# Reviewing a minibinder against a bacterial DUF721 protein

The starting design is a helical minibinder of 94 residues that lays its first two helices against its target, a bacterial DUF721 domain-containing protein. All structures and binding effects here are inferred by computation, not observed.

Starting design: HNNLTIEELAEILKEHALEFLTQIHDLLIKLRERIEELKAEGSEEAKAEIAEIREYLKKVRMDYAIVKHYADKDDPKIAAKFEEIEAAFEALKQ

Target: MSFQTLKKTLLTSSLITKHGLRKQIEAAVVVEEAQKTLAKVCDDAVAERVRAHSVRAGILVYVTASSPAASEVRARAGEIVRHLAKVLGTTVVKTIIVRIS

The two are predicted to dock like this:
Amino acid sequence: MSFQTLKKTLLTSSLITKHGLRKQIEAAVVVEEAQKTLAKVCDDAVAERVRAHSVRAGILVYVTASSPAASEVRARAGEIVRHLAKVLGTTVVKTIIVRIS
Amino acid sequence: HNNLTIEELAEILKEHALEFLTQIHDLLIKLRERIEELKAEGSEEAKAEIAEIREYLKKVRMDYAIVKHYADKDDPKIAAKFEEIEAAFEALKQ
Repeated sequence: MSFQTLKKTLLTSSLITKHGLRKQIEAAVVVEEAQKTLAKVCDDAVAERVRAHSVRAGILVYVTASSPAASEVRARAGEIVRHLAKVLGTTVVKTIIVRIS
Repeated sequence: HNNLTIEELAEILKEHALEFLTQIHDLLIKLRERIEELKAEGSEEAKAEIAEIREYLKKVRMDYAIVKHYADKDDPKIAAKFEEIEAAFEALKQ
């Protein structure tokens, strides 16, 4: 069976690519995985104080009221990007911004 | 417009997660078989198709991540499918 025929068998891909939904649902999944990554790459204390907020155009935004937590996330940004690429199978997040609120 | 909302899509993914995961697993098995055929052929055209398949696997892994996100992770049939799919992806790295 050819590769082109095999590509047509995935019903999930058809549903996900419907009108505008693929970008929105991918962003939701990336943000949730980004939240989980804080506990793995940093620790639970950081994960409780920092919230994964949004992703757009390869830029992942974390938000926190804690300056020490923001510094920890910034220090580990490269590791977070690499972990997300591993989990998601592709490089979706290229840059991390941490906003203090 | 009468398109699905993201909430409605998420609900469909959750309710039918096992069916979607089964389709993903079956696809990965067939792609591995196709790669094995292409490796046996060994032509430049076969090598190019293997590269196309490996690029496409990135999209399949993202679709899997999406279904996994919404699936009921406490359902033992779902959890078993996660393990099967993870093993299938690992087998494709060869």

Binder helix 1 runs from target Ile25 and Leu21, past Leu15, to Leu6 and Phe3. Helix 2 returns from target Phe3 toward Val29 and Leu88, and on the way binder Asp63 forms a salt bridge with target Arg22. Each trial alters the best design so far, called the working design, and is compared with it.

## 1. Glu52Lys

Glu52, in helix 2, rests against target Phe3. Set against the working design, the variant is indistinguishable in predicted binding and is not kept. Lysine meets the same ring, suggesting that the charge here matters little.

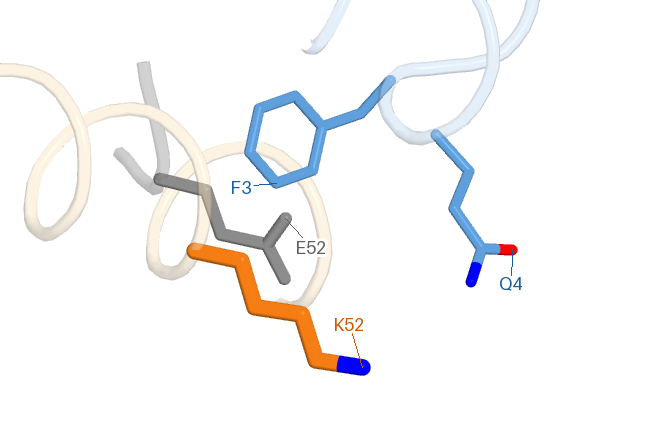
Glu52Lys is shown with the old side chain gray, the new one orange, and target Phe3 and Gln4 blue. The close-ups each come from a single predicted structure, whose polar contacts are dashed; some don't hold up in repeat predictions, and the text doesn't count them.

## 2. Arg34Gln

Arg34, in helix 1, grazes target Met1. The variant is likely to bind about as well as the working design, so arginine stays. Glutamine hydrogen-bonds to the backbone of target Met1 and touches Ser2, but exposed contacts at a chain end may be worth little.

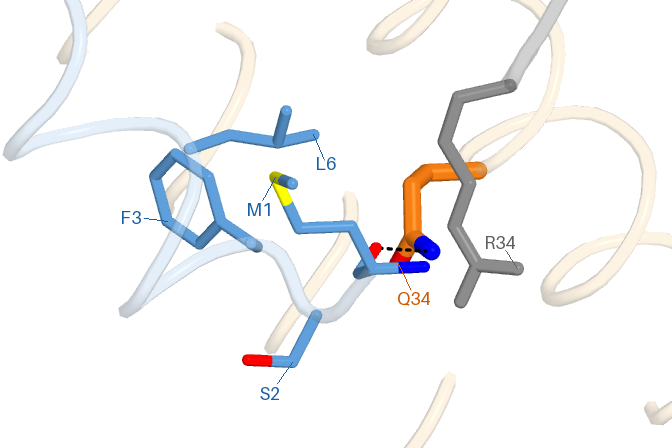
Arg34Gln is shown with target Met1, Ser2 and Phe3.

## 3. Glu52Trp

Glu52 lies against target Phe3. Compared with the working design, the variant is predicted to bind worse. Tryptophan only brushes that ring, perhaps because its rigid bulk cannot settle where flexible glutamate and lysine do.

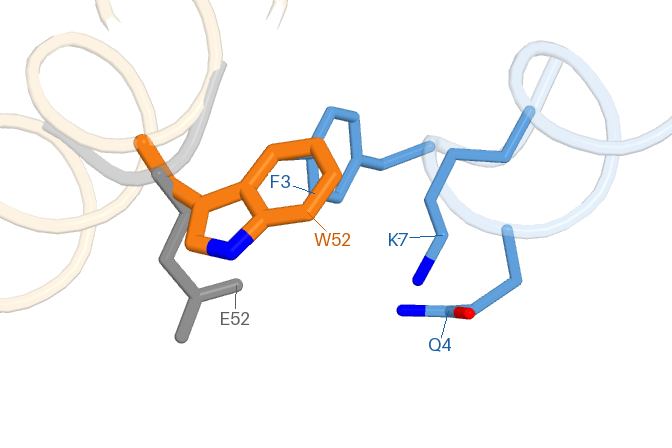
Glu52Trp appears with target Phe3, Gln4 and Lys7.

## 4. Arg61Gln

Arg61, in helix 2, contacts target Leu88 and Gly89. According to the prediction, the substitution makes the binder better at holding the target, and it is carried forward. Glutamine sits against target Gly89 and Thr90, while binder Ile66 gains contact with target Glu26. A shorter, neutral side chain may fit this target loop more comfortably.

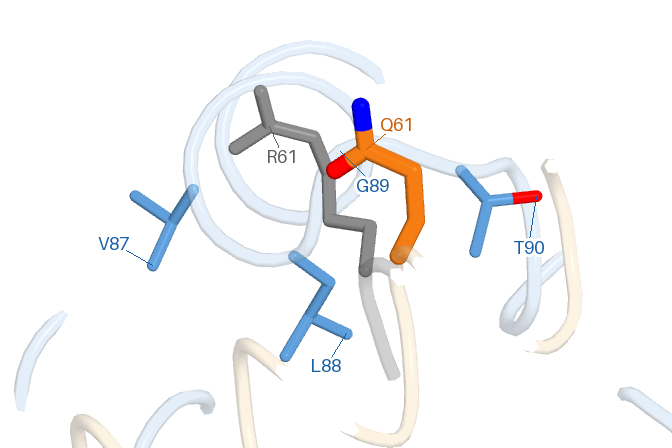
Arg61Gln is shown with target Leu88, Gly89 and Thr90.

## 5. Phe20Asp + Glu49Leu + Lys58Arg + Met62Leu

Phe20, in helix 1, covers target Leu11, Thr12 and Leu15. In helix 2, Glu49 meets target Phe3, Lys58 grazes target Thr90, and Met62 meets target Glu26. The combination seems to hurt predicted binding badly. No reliable pose emerges; placing a charged aspartate against leucines is one plausible cause.

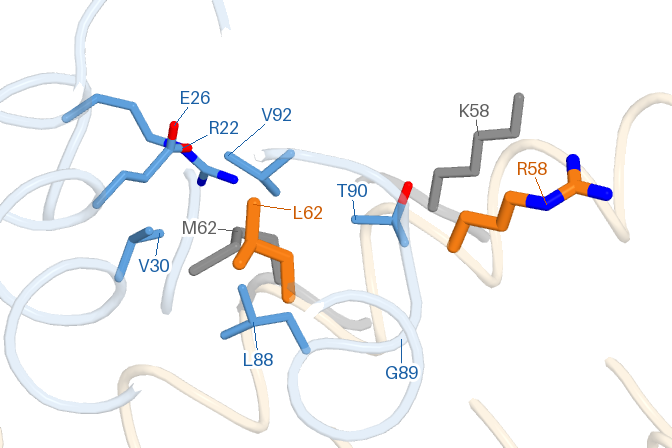
Met62Leu and Lys58Arg appear with target Glu26, Leu88 and Thr90.

## 6. Gln61Asn + Met62Val

Gln61 touches target Gly89 and Thr90, and its neighbour Met62 touches target Glu26. Set against the working design, the variant shows far inferior predicted binding. Asn61 retains only target Gly89, while Val62 still meets target Glu26. Shorter reach and weaker helix preference could both contribute, as the contacts change little for so large a loss.

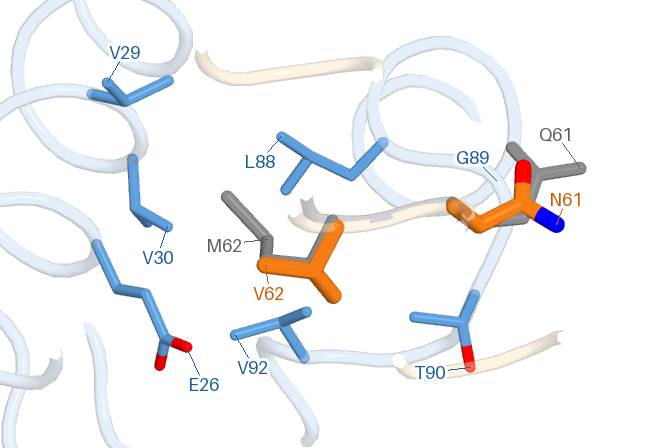
Met62Val and Gln61Asn appear with target Glu26, Gly89 and Thr90.

## 7. Leu4Ile + Leu31Met + Glu49Ile + Tyr70Met

Leu4, in the binder's opening loop, touches target His19. Leu31 meets target Phe3 and Leu6, Glu49 meets target Phe3, and Tyr70 covers target Ile25 and Val29. The variant is expected to bind far less avidly than the working design. Ile4 and Met31 keep their partners, but Ile49 has no stable contact, and Met70 and binder Ile66 both lack their former hold on target Val29. Thinner packing at both ends of helix 2 may be responsible.

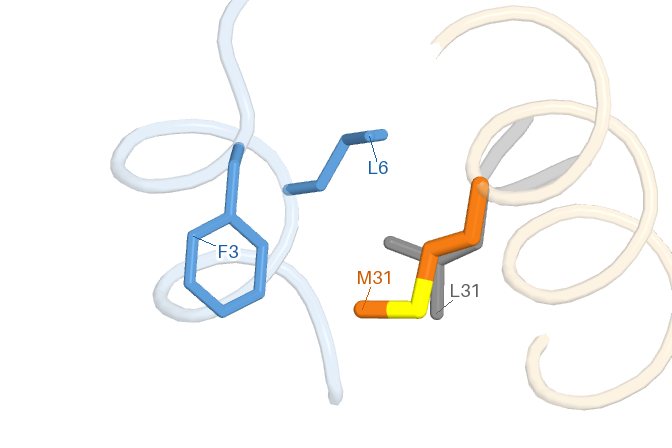
Leu31Met is shown with target Phe3 and Leu6.

## 8. Leu4Ile

Leu4 leans on target His19. Predicted binding is judged equivalent to that of the working design, which stays unchanged. Isoleucine keeps the contact. Binder Ile66 again loses target Val29, so neither that loss nor Leu4Ile alone seems to explain trial 7.

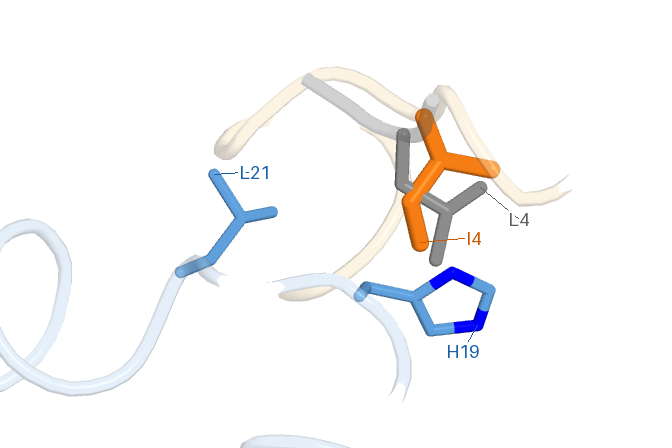
Leu4Ile is shown with target His19 and Leu21.

## 9. Ile12Glu + Leu13Ile + His16Asn + Leu27Gln

All four lie in helix 1. Ile12 grazes target Leu15, Leu13 grazes target Thr12 and Ile25, His16 has no lasting partner, and Leu27 meets target Leu6 and Leu10. According to the prediction, the set improves the binder's hold, and all four are carried forward.

Gln27 keeps target Leu10, while the other three make little or no contact. Binder Arg34 and Glu49 gain hydrogen bonds to the backbone of target Met1 and Phe3, respectively, though binder Leu9 and Phe20 lose some packing. The gain may reflect a resettled interface, and no single substitution can be credited.

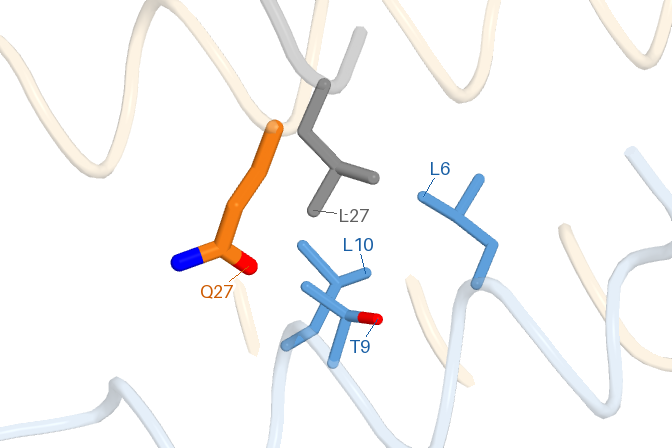
Leu27Gln appears with target Leu6, Thr9 and Leu10.

## 10. Phe20Val + Met62Tyr

Phe20 now covers target Leu15 and Ile16, and Met62 meets target Glu26, Leu88 and Val92. The pair seems to hurt modelled binding severely. Tyr62 adds target Thr90 as binder Gln61 loses it, Val20 shifts to target Leu11, and binder Gln27 and Tyr56 leave target Leu10. Lost aromatic cover at 20 or crowding at 62 could be the cause.

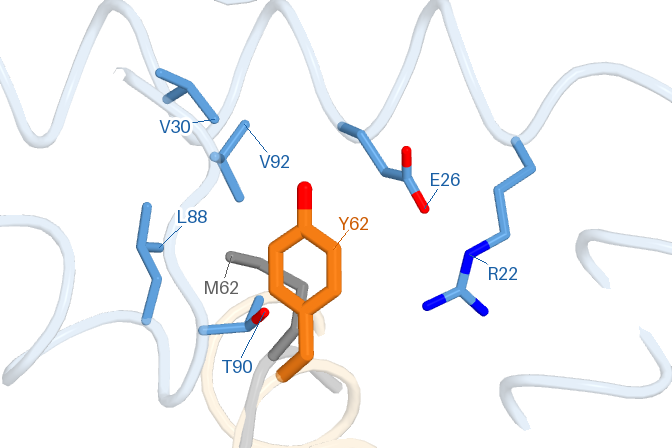
Met62Tyr appears with target Glu26, Leu88, Thr90 and Val92.

## 11. Arg34Tyr + Ile53Leu + Ala65Glu + His69Val

Arg34 bonds to the backbone of target Met1, Ile53 touches target Phe3, Ala65 touches target Leu88, and His69 hydrogen-bonds to target Glu32 and Glu33. Against the working design, computed binding is far inferior. The variant cannot be placed with confidence. Possible causes include removing the histidine's hydrogen bonds and adding a glutamate near that acidic patch.

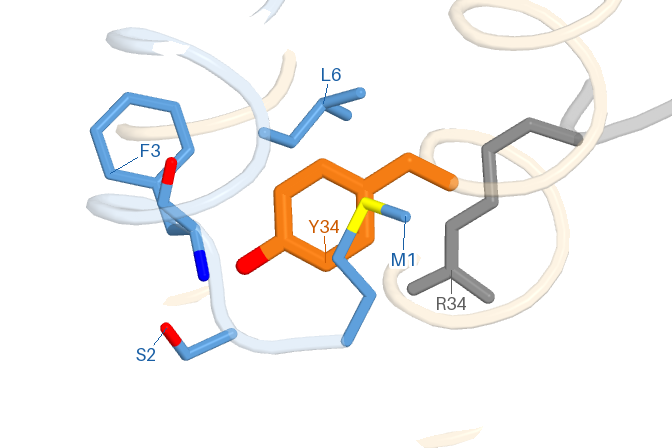
Arg34Tyr is shown with target Met1, Ser2 and Phe3.

## 12. Asp63Glu

Asp63, in helix 2, touches target Ile16 and pairs with target Arg22. The variant is expected to bind less avidly than the working design. Glutamate keeps the salt bridge and reaches target Leu10 and Ser13, but binder Gln27 and Tyr56 lose target Leu10, and binder Lys30 loses target Leu6. The extra methylene appears to disturb nearby packing.

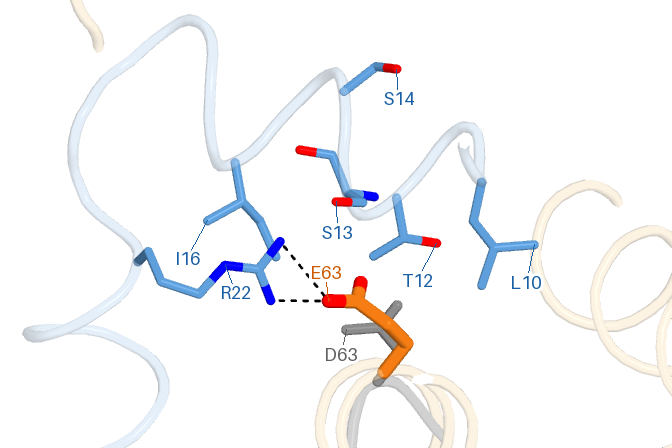
Asp63Glu appears with target Leu10, Ser13, Ile16 and Arg22.

## 13. Ile13Val + Phe20Ile + Gln61Gly + Asp63Val

Ile13 grazes target Ile25, Phe20 covers target Leu15 and Ile16, Gln61 meets target Gly89 and Thr90, and Asp63 pairs with target Arg22. Predicted binding is judged far worse than the working design's. There is no dependable pose to inspect, but valine cannot form the salt bridge, and glycine may loosen helix 2.

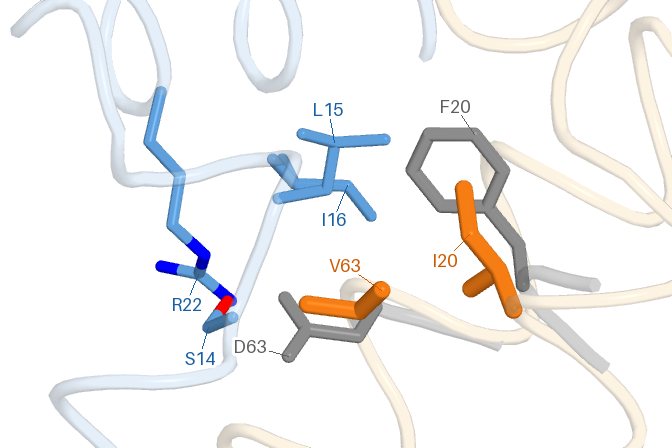
Asp63Val and Phe20Ile, laid onto the earlier design's pose, appear with target Leu15, Ile16 and Arg22.

## 14. Ala10Trp + Ile66Leu

Ala10, in helix 1, lightly touches target Ile25, while Ile66, in helix 2, sits against target Ile25, Glu26 and Val29. According to the prediction, the pair makes the binder much worse at holding the target. Its placement is uncertain. Tryptophan may not fit in an alanine's space, or leucine's branching may suit the target helix poorly.

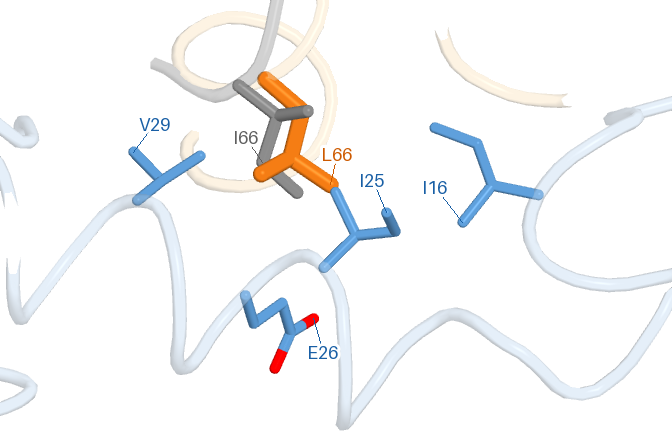
Ile66Leu is shown with target Ile25, Glu26 and Val29.

## 15. Leu4Trp + Tyr70Leu

Leu4 touches target His19 and Leu21, and Tyr70 covers target Ile25 and Val29. The pair seems to weaken predicted binding greatly. Trp4 meets target Leu15 and His19, while Leu70 only skims target Ile25. As in trial 7, losing the tyrosine's ring may matter, though neither trial isolates it.

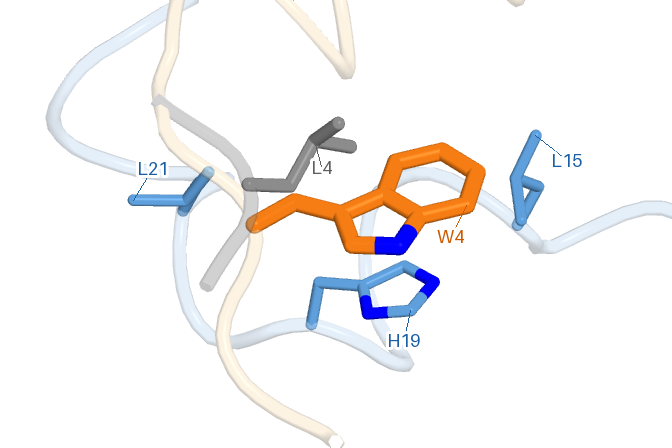
Leu4Trp appears with target Leu15, His19 and Leu21.

## 16. Leu4Ile + Phe82Met

Leu4 meets target His19 and Leu21, while Phe82, in helix 3, has no persistent target contact. Set against the working design, the variant shows superior predicted binding, and both substitutions are carried forward.

Ile4 keeps target His19, and Met82 remains off the interface. Binder Glu12 gains a hydrogen bond to target His19, and binder Tyr56 and Lys59 reach target Leu11. Leu4Ile alone is neutral in trial 8, which hints that Met82 acts through the binder's own packing, but that trial uses an earlier design.

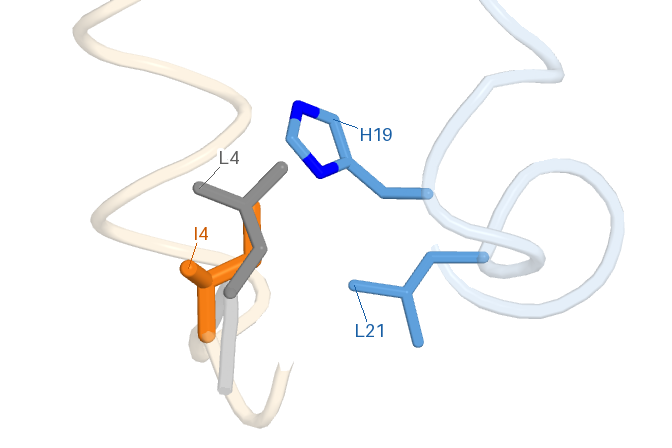
Leu4Ile appears with target His19 and Leu21.

## 17. Glu12Asn

Glu12 hydrogen-bonds to target His19. The variant is expected to bind less avidly than the working design. Asn12 finds no stable partner, and binder Gln23 loses its bonds to the backbone of target Ser13 and Leu15. Glutamate's reach or charge probably helps hold this stretch of the target.

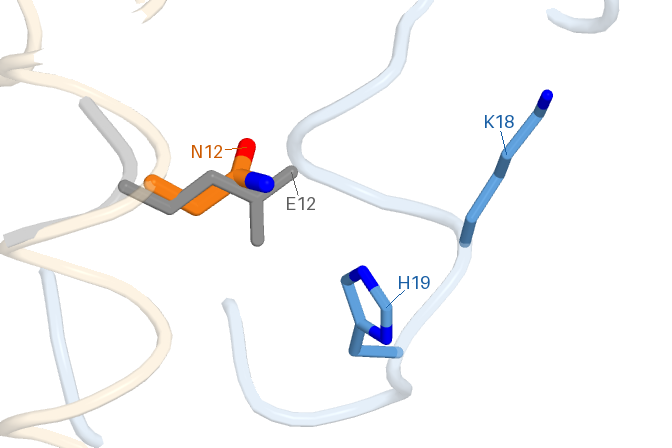
Glu12Asn is shown with target Lys18 and His19.

## 18. Ile4Glu + Glu12Ser + Phe20Trp + Ile66Val

Ile4 and Glu12 both engage target His19, Phe20 covers target Leu15 and Ile16, and Ile66 meets target Ile25, Glu26 and Val29. Computed binding is judged worse than the working design's. Trp20 and Val66 keep their partners, but Glu4 and Ser12 disengage. Binder Gln23 loses its bonds to the target backbone, and binder Asp63 comes close to the like charge of target Glu26. Releasing target His19 may contribute, as in trial 17.

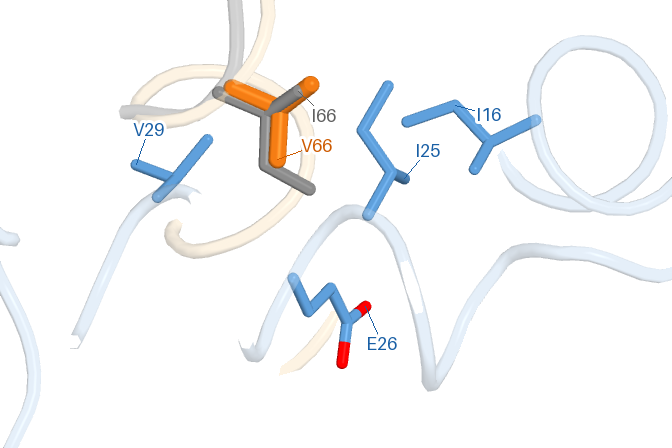
Ile66Val appears with target Ile25, Glu26 and Val29.

## The resulting design

The best design comes from trial 16 and is predicted to bind far better than the start, with a confidently modelled interface. It carries Leu4Ile + Ile12Glu + Leu13Ile + His16Asn + Leu27Gln + Arg61Gln + Phe82Met.

Final design: HNNITIEELAEEIKENALEFLTQIHDQLIKLRERIEELKAEGSEEAKAEIAEIREYLKKVQMDYAIVKHYADKDDPKIAAKMEEIEAAFEALKQ

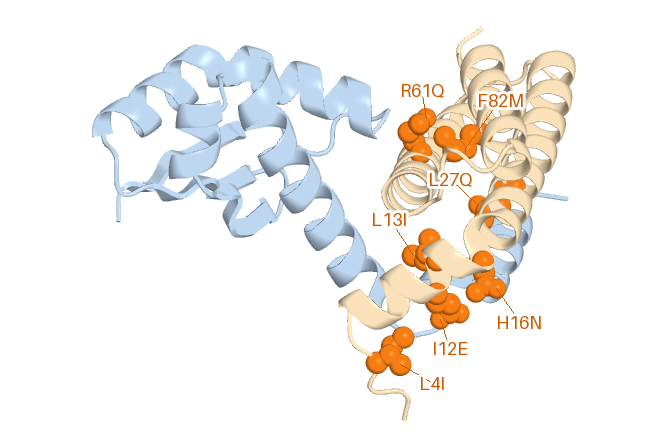
The final complex shows the target pale blue, the binder pale orange, and side chains that differ from the start as orange spheres.

## What this target wants from a binder

The predictions favor hydrophobic cover over three patches. Binder Leu31, Ile53 and Tyr56 surround target Phe3; binder Phe20 covers target Leu15 and Ile16; and binder Ile6, Leu9, Ile66 and Tyr70 gather around target Ile25.

They also favor polar side chains of the right length: glutamate at 12 for target His19, glutamine at 61 for target Gly89 and Thr90, and aspartate at 63 for target Arg22. Single substitutions support each of these. In the model, binder Gln23, Arg34 and Glu49 add hydrogen bonds to the target backbone, and binder His69 engages target Glu32 and Glu33.

The predictions argue against tryptophan at 52, a longer acid at 63 and a shorter, neutral residue at 12. Replacing binder Phe20, Met62, Ile66 or Tyr70 also looks risky: every such variant is predicted to bind worse, although each carries other substitutions that may share the blame.